Student: This site on the DUF1874 domain-containing protein, from Archaea, poses a chemical problem: its helices expose greasy leucine and valine side chains among polar and charged ones. How does a 72-residue minibinder cover the first kind while accommodating the second?

The target is: MARYLLSALITPFPPTENKATFEIERISLPTAKRWVEEGFVSAVGHESTASLLATLLGVEVPVNRVQVFLKPNDEALAVQFLVRLQEGQVLTLHQLVQLYDEGKIQFVLIRRLV

The starting binder is: SEEAELARLQEEGVNELADLAEEAKKKPSAKLFEAMGKIIEESQARGKPSKKMDLLIFIRGLLKEKAKAAAQ

This is the structural model for those sequences.
Amino acid sequence: MARYLLSALITPFPPTENKATFEIERISLPTAKRWVEEGFVSAVGHESTASLLATLLGVEVPVNRVQVFLKPNDEALAVQFLVRLQEGQVLTLHQLVQLYDEGKIQFVLIRRLV
Amino acid sequence: SEEAELARLQEEGVNELADLAEEAKKKPSAKLFEAMGKIIEESQARGKPSKKMDLLIFIRGLLKEKAKAAAQ
């Protein structure tokens, strides 16, 4: 069972498979913090995103440009931004707390069932 | 009104705390963490809930632990 940190809400699964079933759940920031404390593999490809997630989640987030395929029983935590951010955009703490207060930063837990 | 003034003070505290936290990210010091702590105490004494303040309180804790680890 693999546990991934993703910078977008995606459900990639192996290209040799034709069907997959996922459970997708919006979770709170405190729940996301507890989830990352159990360990994860980063699939976050941009330093700005990794820094933002490290700030929000309280863990080191390595930059790791890898393609992930979710297999049965794999889990992923995804951050979803409900505003368009420019690629590589660095947010100040003022901007971060404002977006968080507006509900524009969401965490989604993905579990592959089948 | 008094409620409007309390809201203004709370937002002012959020902005000041965010400024100090940004400085602490660049150059941590005990004085910065102490100043942030005083802002948090004042905010909590006002009794007004704030998601922004709660997040910044968490961020201060992270910055403080990171600075402590780096000093060892």
């Amino acid at each position: 069972m693999a546990r991934y940190l993703l910078s977008a809400l995606i459900t990639p699964f192996p290209p040799t498979e034709n069907k997959a079933t996922f459970e997708i759940e919006r979770i709170s920031l405190p729940t996301a913090k507890r989830w990352v404390e159990e360990g994860f593999v980063s699939a976050v490809g941009h330093e700005s995103t990794a820094s933002l997630l490290a700030t929000l989640l309280g863990v080191e987030v390595p930059v790791n440009r890898v393609q992930v395929f979710l297999k049965p029983n794999d889990e992923a935590l995804a951050v979803q931004f409900l505003v368009r951010l420019q690629e590589g955009q660095v947010l100040t703490l003022h901007q971060l707390v404002q977006l968080y207060d507006e509900g524009k930063i969401q965490f989604v837990l993905i579990r592959r069932l089948v | 009104s008094e409620e409007a003034e309390l809201a203004r003070l709370q937002e002012e505290g959020v902005n000041e705390l965010a400024d100090l936290a940004e400085e602490a990210k660049k150059k941590p010091s005990a004085k910065l963490f102490e100043a942030m702590g005083k802002i948090i105490e004042e905010s909590q004494a006002r009794g007004k809930p704030s998601k922004k303040m709660d997040l910044l309180i968490f961020i201060r804790g992270l910055l403080k632990e990171k600075a402590k680890a780096a000093a060892q």

Tutor: The structures and outcomes here are all computed, with no measured affinities behind them. Binder helix 1 lies against target L93 and H94, while helix 3 runs across target V97, Y100 and their neighbours. The starting design is the current lead, against which a mutant is judged.

Student: What's the likely effect of K to W at position 25 with I to Y at position 59?

Tutor: Likely a large loss in binding. Binder K25 only grazes target L93, while I59 rests on target T55 and L93. Two bulky rings may crowd that area, but the mutant has no reliable placement on the target to confirm it.

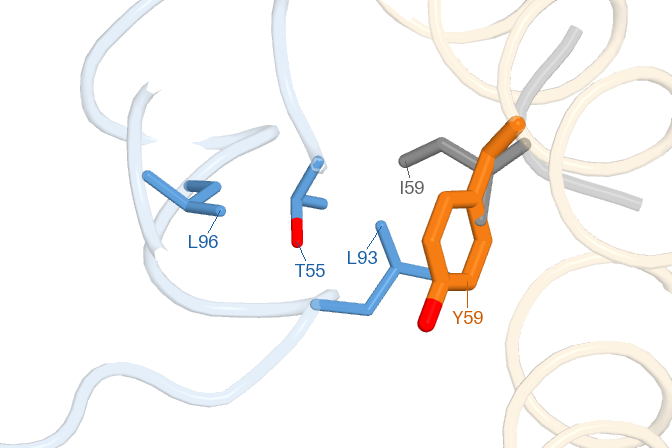
I to Y at position 59 near target T55, L93 and L96, with the old side chain gray, the new one orange and target residues blue. Only one of the repeated predictions is pictured each time, with dashes for its possible hydrogen bonds; only those that persist from model to model count as bonds in the text.

Student: How is the interaction altered by L to S at position 55, I to L at position 59 and L to Q at position 62?

Tutor: It is predicted to be greatly diminished. In helix 3, binder L55 meets target L56, V97 and Y100, I59 meets target T55 and L93, and L62 covers target G58. Serine and glutamine make that greasy face more polar, plausibly weakening its reason to leave water.

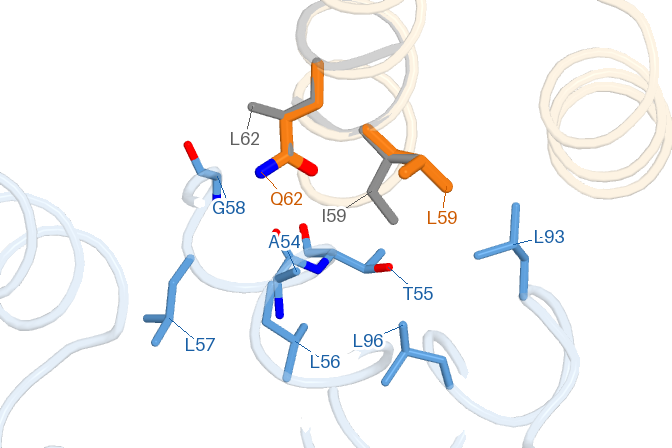
L to Q at position 62 and I to L at position 59, overlaid on the earlier pose near target T55, G58 and L93.

Student: With N to A at position 15, E to I at position 22 and K to E at position 52, is binding tighter than the current lead's?

Tutor: No, it is modelled as far weaker. Binder N15 touches target H94, and E22 hydrogen-bonds to the target backbone at L93, which isoleucine's side chain cannot do. Binder K52 hydrogen-bonds to target Q98 and lies against V97 and D101, so glutamate there might be repelled by the aspartate.

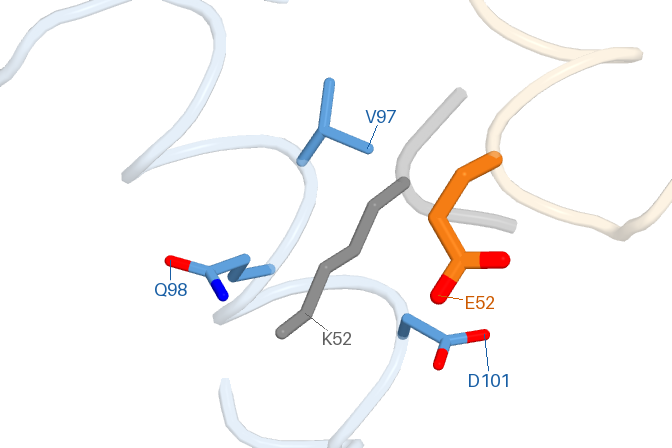
K to E at position 52 beside target V97, Q98 and D101.

Student: Does E to Y at position 22 with F to S at position 58 improve binding?

Tutor: No, predicted binding is much worse. Tyrosine replaces the carboxylate that reaches the backbone of target L93, and serine removes the ring lying against target K33. A lysine's hydrocarbon stem is a useful packing surface, which little serine probably leaves uncovered. Either change could be responsible.

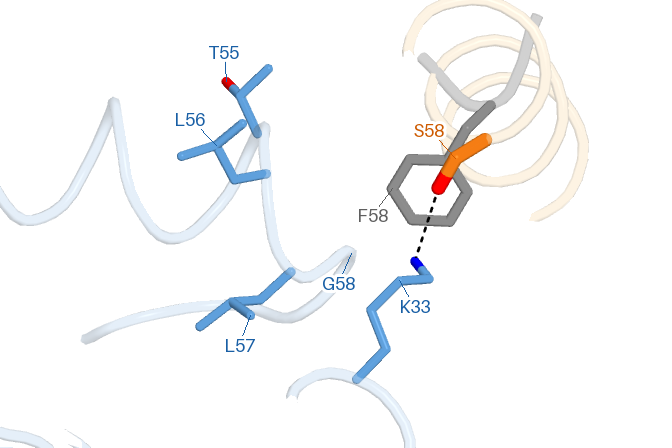
F to S at position 58 near target K33, L56 and L57.

Student: Does a mutant with A to I at position 18, E to N at position 22 and L to F at position 56 hold on more tightly?

Tutor: Seemingly not; its modelled grip loosens sharply. Binder A18 sits against target H94 and binder L56 against target V97, and both grow, perhaps beyond the available room. Asparagine also removes the charge facing target L93. No dependable complex emerges to separate these effects.

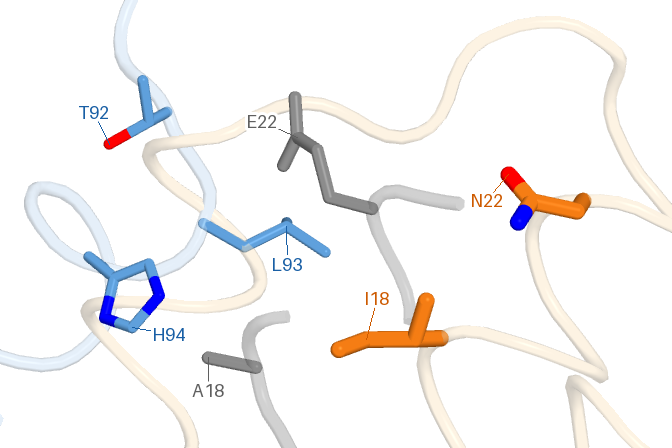
E to N at position 22 and A to I at position 18, overlaid on the earlier pose by target T92, L93 and H94.

Student: Say we make only L to K at position 56. Gain, loss or no real change?

Tutor: A large predicted loss, this time attributable to one change. Binder L56 makes a hydrophobic contact with target V97. Valine offers nothing to compensate a charged amine, so lysine is presumably a poor partner.

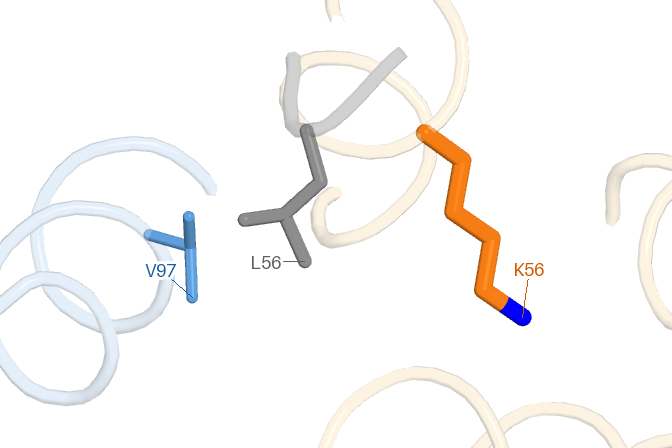
L to K at position 56, overlaid on the earlier pose beside target V97.

Student: What should I expect from L to V at position 56?

Tutor: Likely a steep drop in binding, so greasiness alone is not enough. Valine is shorter and may fall short of target V97. It also branches right beside the backbone, which generally suits a helix less well.

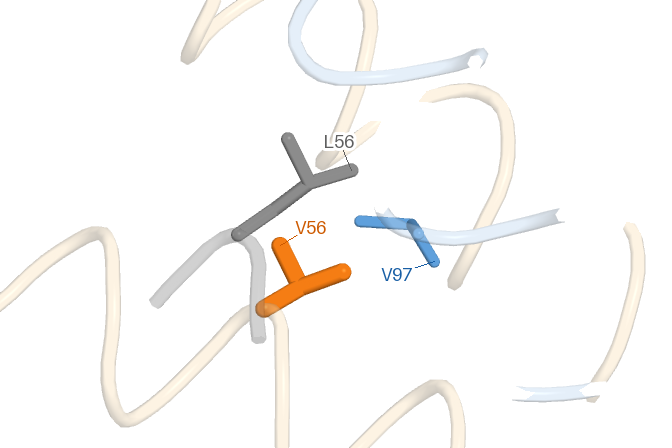
L to V at position 56 beside target V97.

Student: What happens to the interaction with A to R at position 21, L to M at position 55 and F to L at position 58?

Tutor: It is computed to weaken greatly. Binder A21 scarcely reaches target L93, and arginine brings bulk and charge toward that leucine. The other changes stay hydrophobic but reshape the surfaces meeting target V97, Y100 and K33. Their shares of the loss are unknown.

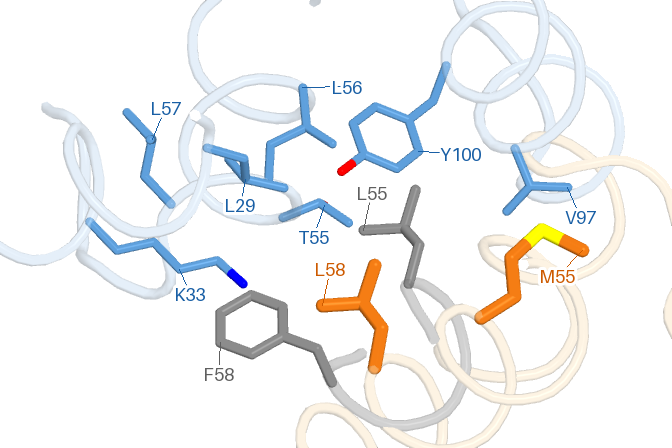
L to M at position 55 and F to L at position 58, overlaid on the earlier pose near target K33, V97 and Y100.

Student: Does L to Y at position 56 bind more tightly than the current lead?

Tutor: No, far less tightly in the prediction. The leucine against target V97 gives way to a broad, rigid ring, and the binder finds no convincing position. With charged, smaller and larger replacements all losing, I infer that this spot needs leucine's particular shape.

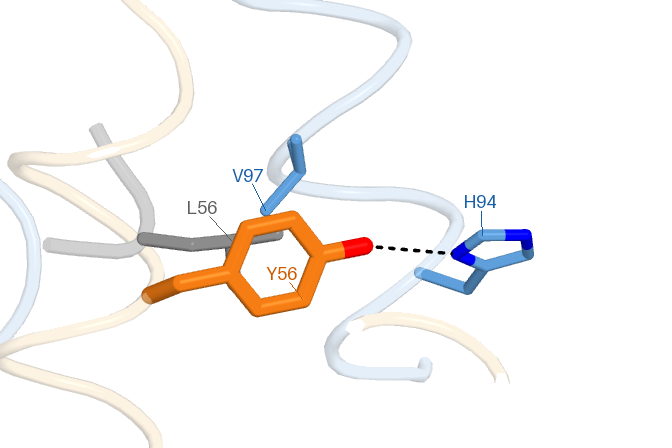
L to Y at position 56 near target H94 and V97.

Student: Is binding any better with N to M at position 15, K to F at position 52 and L to F at position 55?

Tutor: No, it is expected to be far worse. Methionine replaces a polar neighbour of target H94, and phenylalanine at 52 cannot keep the hydrogen bond to target Q98. The ring at 55 must fit where leucine meets target V97 and Y100. Extra hydrophobic bulk apparently cannot substitute for fit.

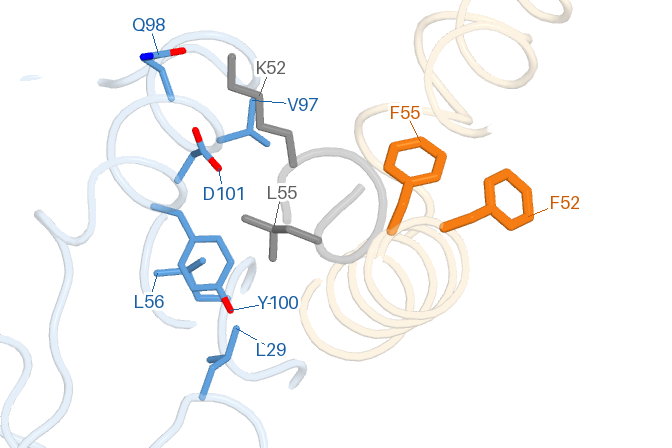
L to F at position 55 and K to F at position 52, overlaid on the earlier pose near target V97, Q98, Y100 and D101.

Student: Does A to L at position 21 give a firmer hold?

Tutor: Seemingly not; the computed grip is far looser. Binder A21 only brushes target L93, so the old contact explains little. Perhaps a light touch does not mean spare room, and leucine pushes helix 1 out of place.

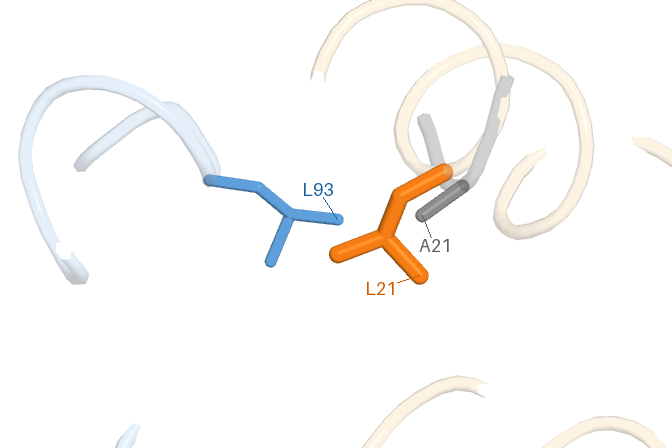
A to L at position 21, overlaid on the earlier pose beside target L93.

Student: Suppose we put in K to R at position 25. Gain, loss or neither?

Tutor: A predicted gain, and this mutant becomes the current lead. Where lysine hardly met target L93, arginine lies against it and hydrogen-bonds to target T55. A hydrocarbon stem with a hydrogen-donating tip seems well suited to a leucine beside a threonine.

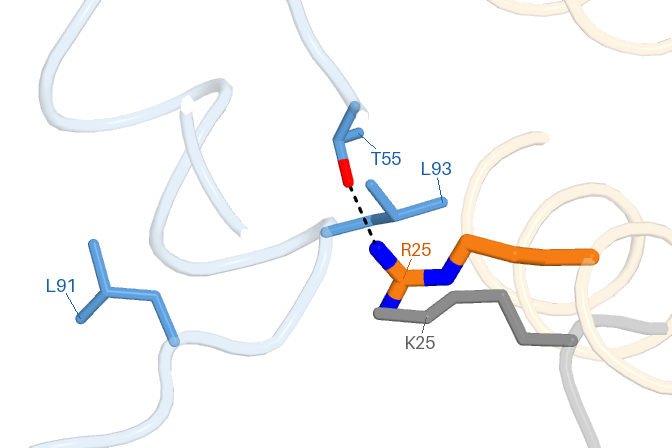
K to R at position 25 near target T55, L91 and L93.

Student: With R25 in place, what do L to M at position 55 and L to I at position 56 likely do?

Tutor: They likely cost a great deal of binding. Both binder leucines press on target V97, and L55 also meets target Y100. Methionine is more flexible and isoleucine branches differently, so even these mild changes may spoil a close fit.

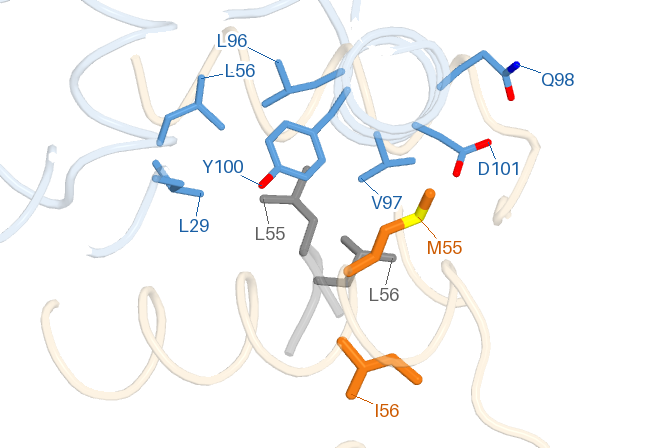
L to M at position 55 and L to I at position 56, overlaid on the earlier pose near target V97 and Y100.

Student: How does the interaction respond to E to Q at position 22, K to L at position 51 and F to W at position 58?

Tutor: It is heavily diminished in the model. Glutamine neutralizes the residue hydrogen-bonded to target L93, and leucine removes a positive charge beside target D101. Binder F58 now nestles against target L29, P30 and K33, where tryptophan may be too large.

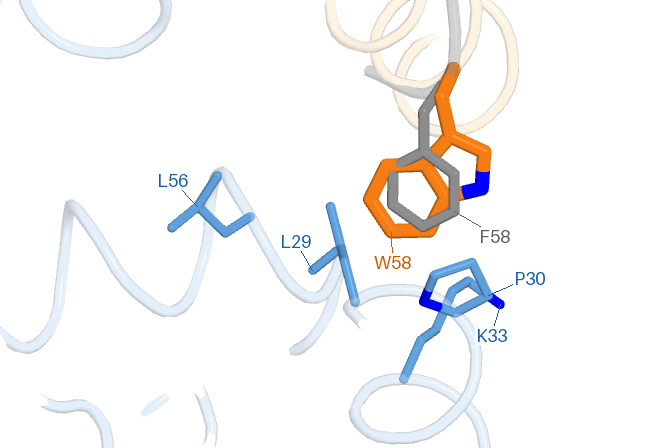
F to W at position 58, overlaid on the earlier pose near target L29, P30 and K33.

Student: Do E to R at position 22, K to R at position 51 and L to F at position 62 together bind more tightly than the current lead?

Tutor: No, much less tightly by prediction. Position 51 stays positive beside target D101, but position 22 reverses its charge beside target L93. Binder L62 lies on target K33 and G58, and a rigid ring might sit poorly so close to the target backbone.

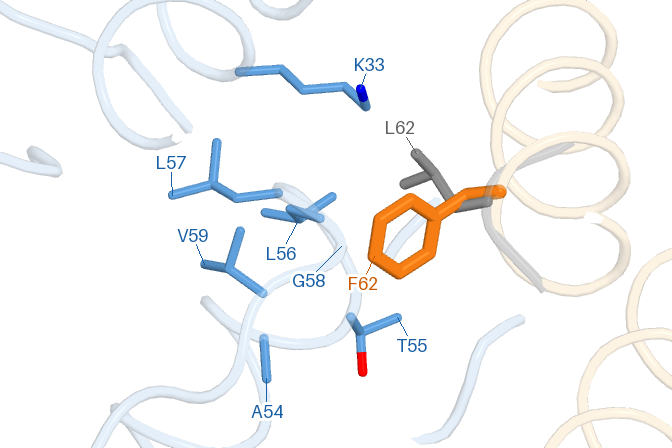
L to F at position 62, overlaid on the earlier pose near target K33, L57 and G58.

Student: Does E to R at position 22 on its own help binding?

Tutor: No, predicted binding falls drastically, so this change could account for the previous loss by itself. Target L93 lies near the start of a helix, where exposed backbone NH groups generally welcome a negative partner. Glutamate can accept their hydrogen bonds, whereas arginine's side chain is a donor.

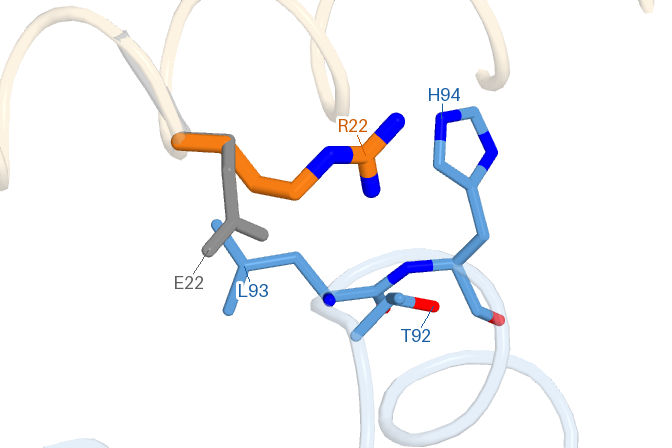
E to R at position 22, overlaid on the earlier pose by target T92, L93 and H94.

Student: Is the hold tighter with A to T at position 18, K to I at position 48 and K to V at position 64?

Tutor: Seemingly yes, much tighter in the model, and all three carry into the current lead. Binder A18 touched target H94, and threonine reaches L93 as well, although binder R25 loses its own contact with L93. Loop position 48 and helix position 64 have no lasting target contact before or after. Threonine may fill a small gap, but the other changes could help through the binder's fold, so none gets sole credit.

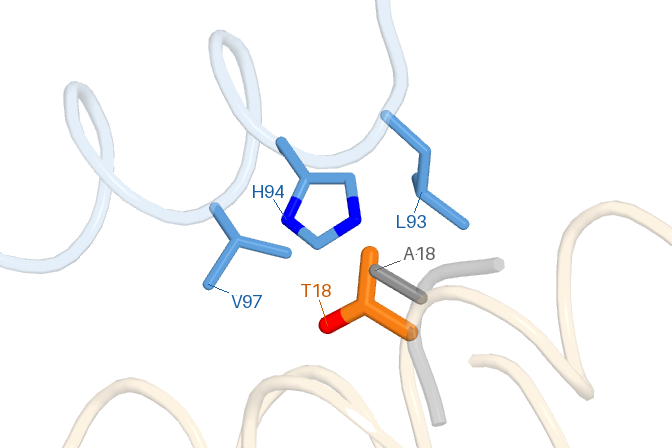
A to T at position 18 near target L93, H94 and V97.

Student: Say we add D to H at position 19 and F to M at position 58. Gain, loss or no real change?

Tutor: A heavy loss is predicted. Binder D19 hydrogen-bonds to target H94, and a second histidine may not reproduce that pairing. Methionine lacks the flat face that binder F58 presents to target L29, P30 and K33. No trustworthy arrangement remains to show which matters more.

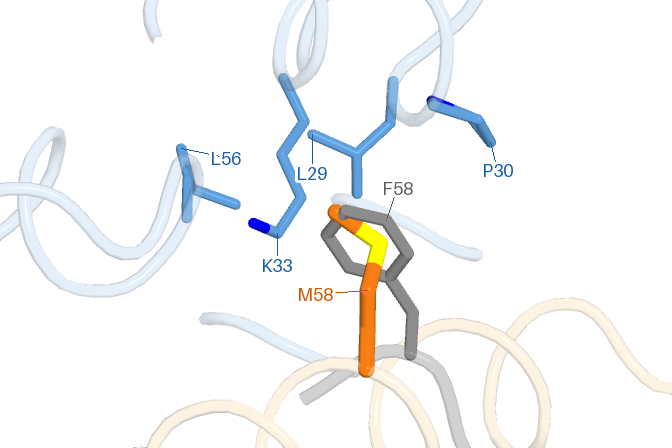
F to M at position 58 near target L29, P30 and K33.

Student: What's the likely effect of E to D at position 22 with R to K at position 25?

Tutor: Likely a gain in binding, and both changes are kept. By now binder E22 only skims target L93, while the shorter aspartate settles against it and preserves the negative charge. The restored lysine keeps the hydrogen bond to target T55 and also rests against it. Arginine's earlier advantage may therefore depend on its surroundings, though these two changes are not separated.

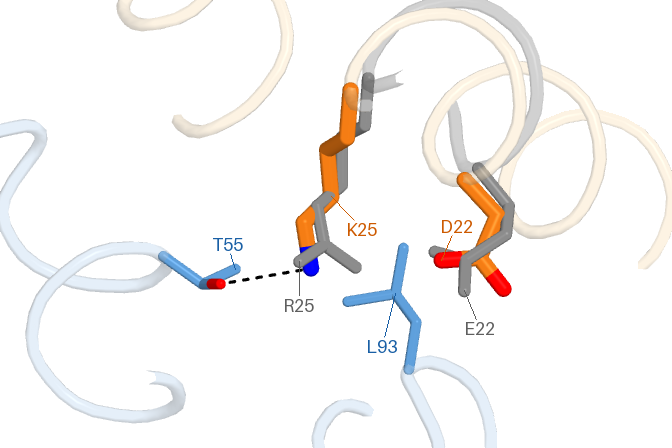
R to K at position 25 and E to D at position 22 near target T55 and L93.

Student: Which design comes out best overall?

Tutor: That mutant, which has a confidently modelled interface and is predicted to bind far better than the start. It carries T18, D22, I48 and V64.

Its sequence is: SEEAELARLQEEGVNELTDLADEAKKKPSAKLFEAMGKIIEESQARGIPSKKMDLLIFIRGLLVEKAKAAAQ

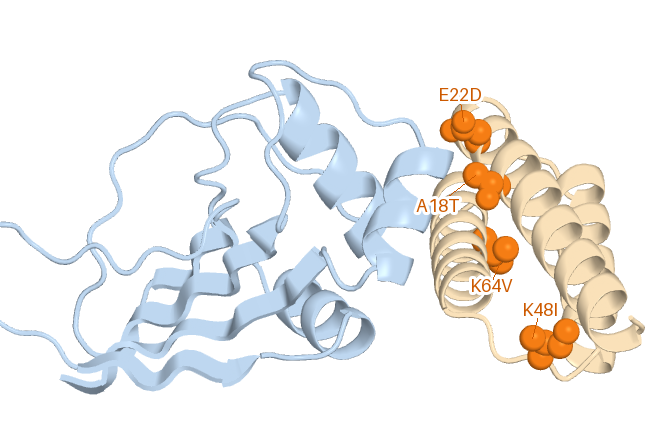
The whole final complex, with the target pale blue, the binder pale orange and side chains that differ from the start as orange spheres.

Student: So what does this target want from a binder?

Tutor: The predictions favor a closely fitted hydrophobic face on helix 3: binder L55 against target V97 and Y100, L56 against V97, F58 against L29, P30 and K33, and L62 against K33, L57 and G58. Leucine at 56 has the most direct support, since the others change only in combinations. Around that face, they favor binder lysines 51 and 52 beside target D101, with K52 hydrogen-bonding to Q98. Binder E65 forms a salt bridge with target K33, though it sits near the like-charged E37.

On helix 1, they favor binder N15 and D19 at target H94, a modest threonine at 18 against L93 and H94, alanine at 21, an acid at 22 beside L93, and lysine or arginine at 25 donating a hydrogen bond to target T55. They argue against bulk at 21, positive charge at 22, and reshaping or adding polarity to the hydrophobic face, where even a similar side chain can be costly.